The starting design is a 79-residue minibinder set against a WWE domain-containing protein from Cunninghamellaceae; the target sequence may be just one domain of it.

Target: MANNAEWVYAMGSSWNRYDSSTIKQIEYLWMRNASGWIKSKSFHSDFIYIDTNDLSMTYGSYTYVIARRCA

Starting binder: MSRRERVEAAVREFERILEENRGKTRSPEADRELVAEHAEAMSEYPPEAYVDLIGTLIEKGRYDAAEVFLELLKEKLRQ

A model of the two together, with the target as the first chain:
């Protein structure tokens, strides 16, 4: 079964890919036009806030641009 | 196809899509706010990164924001 979408965040002047579990959680929010806190292995299993309207991730006191890529 | 050629092809595709959706953004103000929030962070990123962001904005129907980042992408390509 093809996985044709992934999510990335802008950090250190490059896109960074989330782990597969986090991608699934973000994709779920995206498909429902929702935003929310999720626990992410890419961030030491801490909570991050994903805003699918503003295309942003908040971790700690910083926000980062996020984007969706389809293969 | 070279990296630059792929980006230029994406620009042409985005131009077509945005023309087809002229005036269809739900909130021009919300789009301006998104641009203001993200433009500085993206200023140091290469053209390829802009393609990903513009594509996402189009998928979300944020057409005015997509148009602004497309113009910024075109400017980067002139350099």

The binder's second and third helices, and the loop between them, lie against target strands bearing Trp15, Leu55 and Val65, reaching as far as the target's helical Trp30. All structures and outcomes here are model predictions, and none has been checked by experiment. Each round mutates the parent, meaning the best design so far.

## Round 1: position 44

With methionine in place of the binder's Glu44, the design ranks lower and the parent stays. Both side chains only graze the target's Ser13 from the connecting loop, so the contacts do not explain the drop.

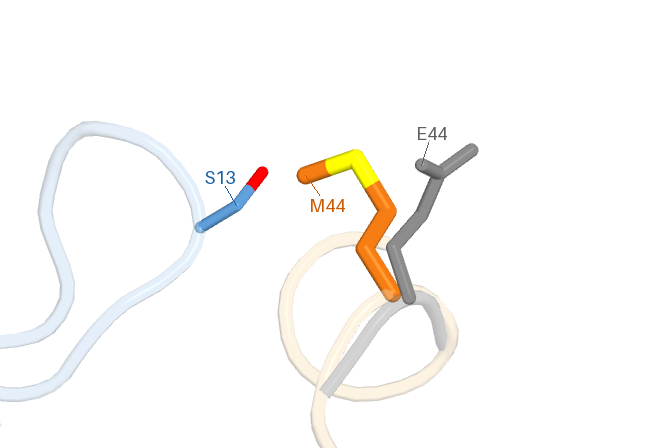
Methionine (orange) in place of Glu44 (gray), beside the target's Ser13 (blue). The close-ups each come from a single predicted structure, whose polar contacts are dashed; some don't hold up in repeat predictions, and the text doesn't count them.

## Round 2: positions 53 and 60

Phenylalanine in place of Leu53 and isoleucine in place of Lys60 rank far lower and are discarded. In the parent, Leu53 rests on the target's Val65, while Lys60 lies against target Trp30 and hydrogen-bonds to Asn33 and Asn53. The variant cannot be placed reliably on the target. Crowding or lost hydrogen bonding could be responsible.

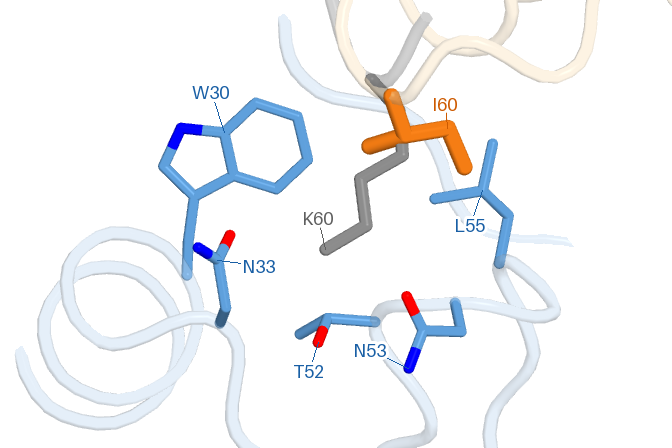
Isoleucine in place of Lys60, with target Trp30, Asn33 and Asn53.

## Round 3: positions 37 and 44

Lysine in place of Glu37, with alanine in place of Glu44, ranks higher, and both pass into the new parent. Glu37 sat near the target's Asp54, negative beside negative; lysine forms a salt bridge there instead. The binder's His38 also gains contact with target Ser56, while Ala44 still only brushes Ser13. Charge pairing is the likeliest explanation, though neither mutation is tested alone.

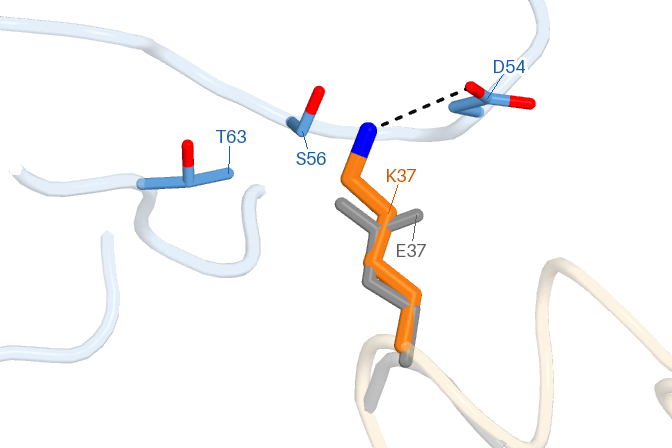
Lysine in place of Glu37, with target Asp54, Ser56 and Thr63.

## Round 4: positions 49 and 56

The design ranks far lower with valine in place of Ala49 and tryptophan in place of Thr56, so neither is kept. Ala49 touches the target's Trp15; Thr56 nestles among target Trp30, Leu55 and Ala67 and hydrogen-bonds to the Arg68 backbone. No dependable placement emerges for the variant. Both replacements are bulkier, suggesting that at least one site lacks room.

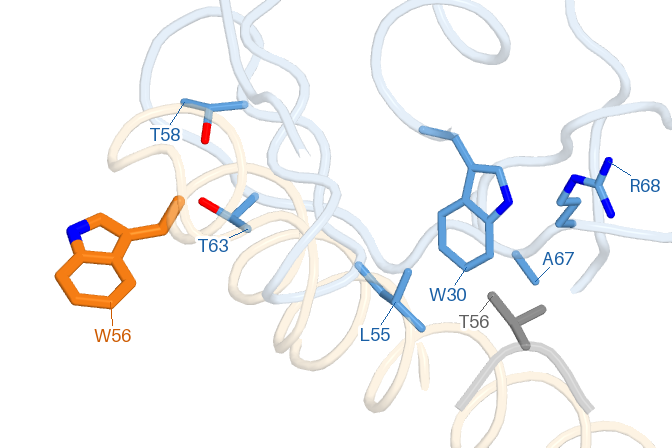
Tryptophan in place of Thr56, overlaid on the parent's pose, with target Trp30, Leu55, Ala67 and Arg68.

## Round 5: position 19

Alanine in place of Glu19 leaves the ranking essentially unchanged and is not adopted. This position in the binder's first helix makes no lasting target contact with either side chain.

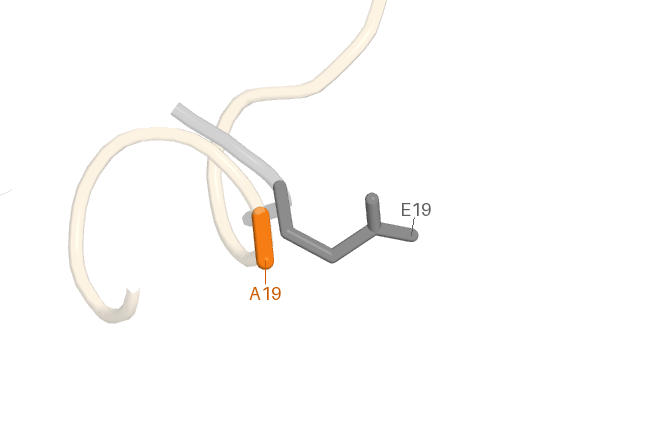
Alanine in place of Glu19, with no target residue near enough to draw.

## Round 6: position 60

Methionine in place of Lys60 ranks far lower and is dropped. It keeps contact with the target's Trp30 and reaches Asn53 and Leu55, but cannot replace lysine's hydrogen bond to Asn33. The binder's Asp52 and Thr56 also lose packing against target Arg69 and Ala67, respectively. Extra nonpolar contact appears to be a poor trade for lysine's charged tip.

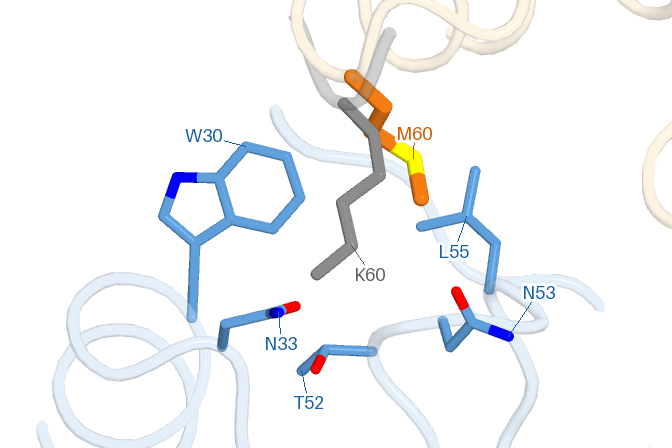
Methionine in place of Lys60, with target Trp30, Asn33, Asn53 and Leu55.

## Round 7: position 44

With proline in place of Ala44, the design ranks higher and becomes the parent. Contact with the target's Ser13 remains marginal, but the neighboring binder residue, Tyr45, gains a hydrogen bond to the target's Ser14 backbone. Proline restricts backbone rotation, so it may hold the loop in a useful shape.

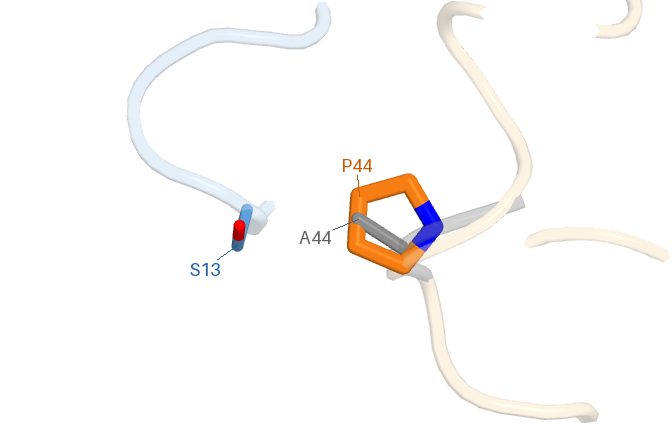
Proline in place of Ala44, beside target Ser13.

## Round 8: positions 19 and 45

Alanine in place of Glu19 and glutamine in place of Tyr45 together rank far lower, leaving the parent as it is. Position 19 stays off the interface. Tyr45 lay against the target's Ala10, Ser13 and Ser14 and hydrogen-bonded to the backbone of Met11, Ser13 and Ser14; glutamine only rests on Trp15. The binder shifts, pulling its Met42 off target Trp15 and Val65 and its Ala49 off Trp15.

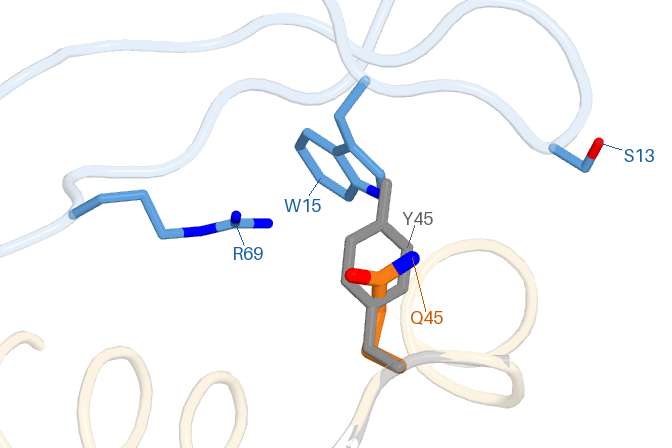
Glutamine in place of Tyr45, with the parent overlaid on the new pose and target Ser13, Trp15 and Arg69.

## Round 9: position 45

On its own, glutamine in place of Tyr45 also ranks far lower and is set aside. It now hydrogen-bonds to the target's Trp15, but tyrosine's backbone bonds are again missing, the binder shifts, and Met42 and Ala49 lose the same contacts. This mutation is therefore enough to account for the previous drop.

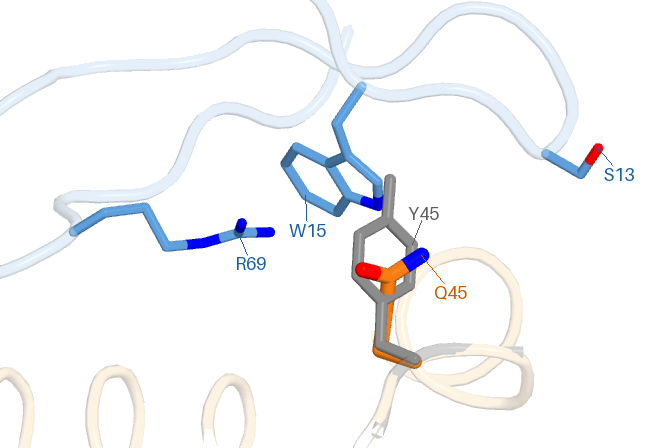
Glutamine in place of Tyr45, with the parent overlaid on the shifted pose and target Ser13, Trp15 and Arg69.

## Round 10: positions 3 and 45

Glutamate in place of Arg3, with glutamine in place of Tyr45, ranks higher, and both are carried forward. This time glutamine hydrogen-bonds to the target backbone at Gly12 and Ser14 and lies against Ser13 and Trp15. The binder's Pro44 settles onto Ser13, and its Leu53 reaches target Ala67.

Position 3 is the only difference from round 9, yet neither side chain there holds a steady target contact, so the contacts do not reveal how it reverses the outcome. Position 45 seems to work when it engages the target backbone, which glutamine does only in this combination.

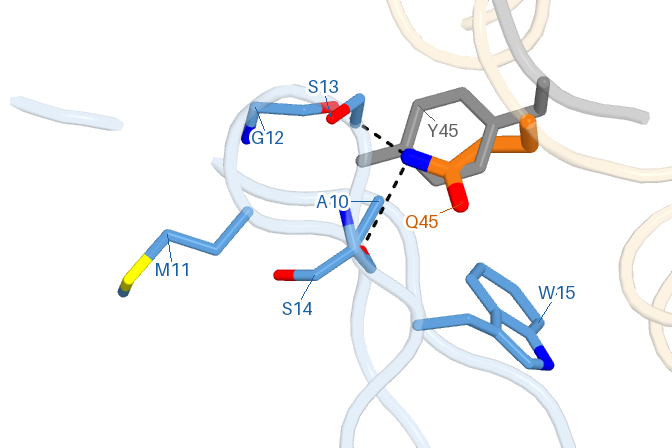
Glutamine in place of Tyr45, with target Gly12, Ser13, Ser14 and Trp15.

## Round 11: positions 38 and 56

Leucine in place of both His38 and Thr56 ranks lower, and the parent is retained. Leu38 still touches the target's Val65 but loses histidine's hydrogen bonds to the Asp54 and Leu55 backbone. Leu56 keeps threonine's neighbors without its bond to the target's Arg68 backbone. New target contacts from the binder's Lys37 apparently do not compensate, though the loss cannot be assigned to either leucine.

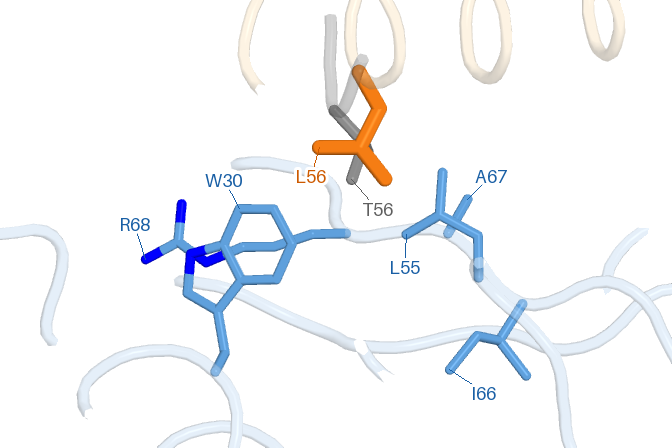
Leucine in place of Thr56, with target Trp30, Leu55, Ala67 and Arg68.

## Round 12: position 60

Asparagine in place of Lys60 ranks lower and is not kept. It still touches the target's Trp30, but the hydrogen bonds to Asn33, Asn53 and the Thr52 backbone disappear. Polarity alone seems insufficient; lysine's reach and charge probably matter too.

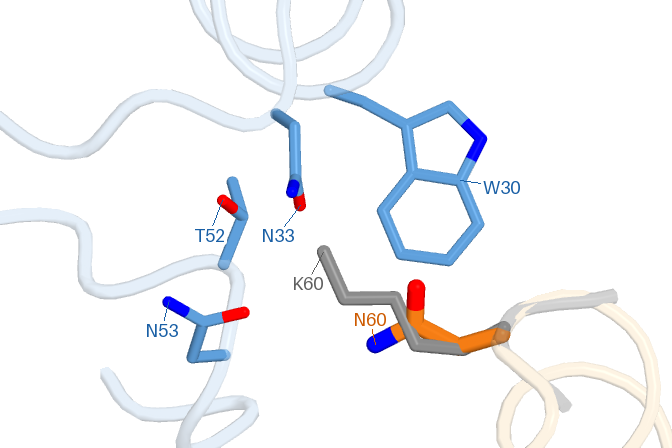
Asparagine in place of Lys60, with target Trp30, Asn33, Thr52 and Asn53.

## Round 13: positions 38 and 56

Glutamine in place of His38, alongside leucine in place of Thr56, ranks far lower; neither is retained. Although polar, Gln38 makes none of histidine's backbone bonds and keeps only the target's Val65. Leu56 now merely skims its neighbors, and the binder's Asp52 loses its salt bridge to target Arg69. Compared with round 11, glutamine looks even less suitable than leucine at 38, at least alongside Leu56.

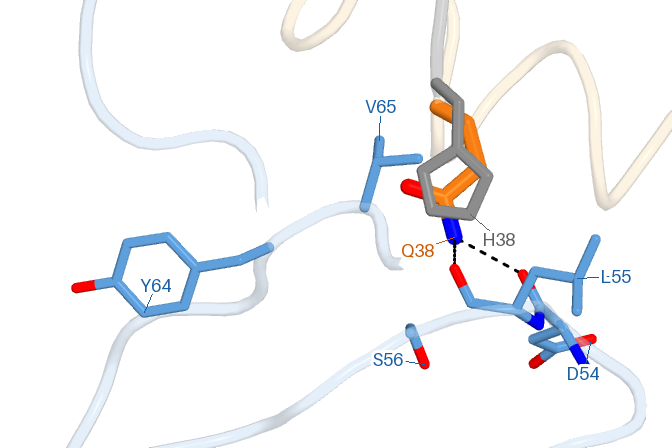
Glutamine in place of His38, with target Asp54, Leu55, Ser56 and Val65.

## Round 14: positions 42 and 60

Combining glutamine in place of Met42 with arginine in place of Lys60 ranks far lower, so the parent stands. Gln42 leaves the target's nonpolar Trp15 and Val65 for Tyr64. Arg60 preserves the positive charge but bonds to the target's Trp30 backbone instead of lysine's partners. Either change could be costly.

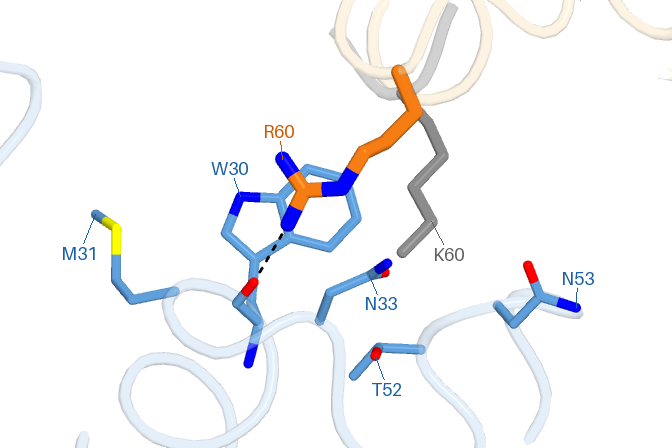
Arginine in place of Lys60, with target Trp30, Asn33, Thr52 and Asn53.

## Round 15: positions 44 and 52

With asparagine in place of Pro44 and methionine in place of Asp52, the design ranks far lower and is discarded. Asn44 still meets the target's Ser13 but lacks proline's rigidity. Met52 adds contact with target Val8 while giving up aspartate's hydrogen bond to Trp15 and salt bridge to Arg69. Both losses may contribute.

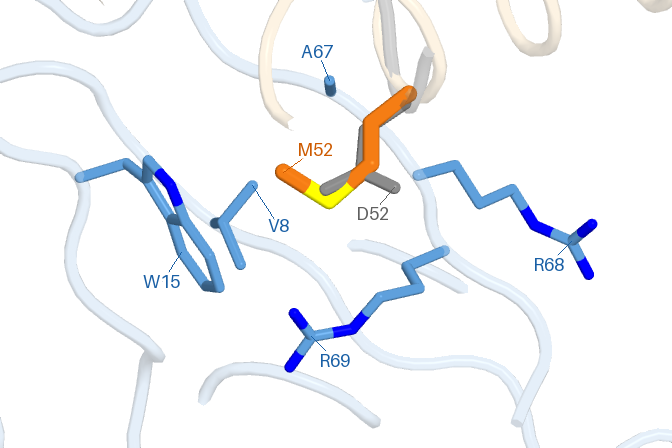
Methionine in place of Asp52, with target Val8, Trp15 and Arg69.

## Round 16: position 62

Tyrosine in place of Arg62 ranks about level with the parent, which stays. It keeps the bond to the target's Asn53 backbone and adds packing and side-chain hydrogen bonding there, while the binder's Lys60 stops packing against that residue. These changes may cancel out.

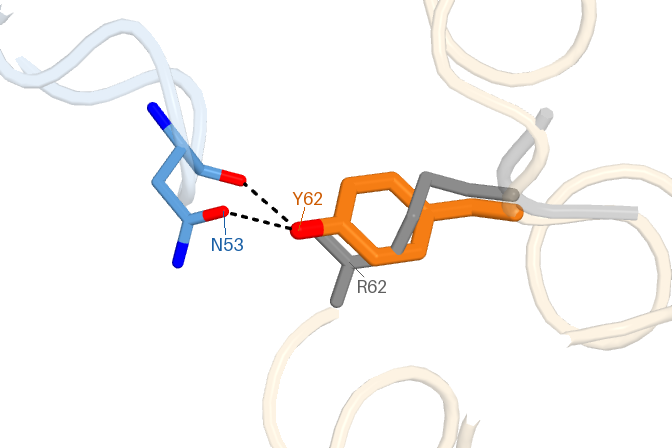
Tyrosine in place of Arg62, beside target Asn53.

## What this target wants

The best design comes from round 10 and carries Glu3, Lys37, Pro44 and Gln45. It ranks far higher than the start, with a confidently predicted interface.

Final binder: MSERERVEAAVREFERILEENRGKTRSPEADRELVAKHAEAMSPQPPEAYVDLIGTLIEKGRYDAAEVFLELLKEKLRQ

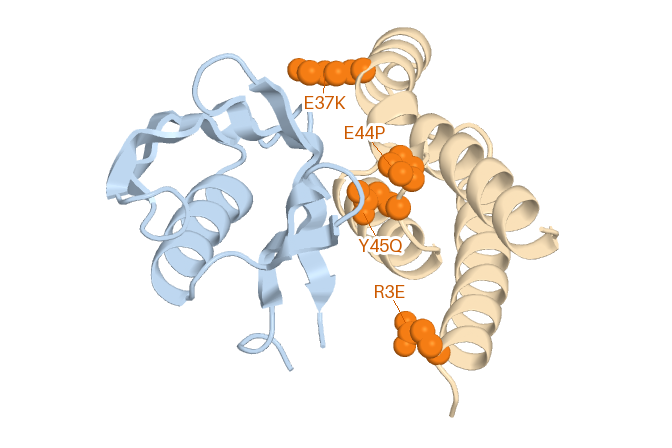
The final complex, with the target pale blue, the binder pale orange and the side chains that differ from the start as orange spheres.

The predictions favor a nonpolar center, with the binder's Met42, Ala49, Leu53 and Leu57 covering the target's Trp15, Val65, Ala67 and Leu55. Around it, they favor matched charges: binder Lys37 opposite Asp54, Asp52 opposite Arg69, and Glu59 opposite Arg68. The binder's His38 and small, polar Thr56 bond to the target backbone, although they are only ever replaced in paired mutations. Lysine at 60 outranks both methionine and asparagine, probably because it can lie along the target's Trp30 and still reach Asn33. In the binder's loop, the preference is for proline at 44 and a backbone-bonding side chain at 45, either tyrosine or glutamine accompanied by Glu3.

The predictions argue against a negative charge facing the target's Asp54, added bulk in the middle of the binder's third helix, and exchanging well-placed hydrogen bonds for nonpolar contact.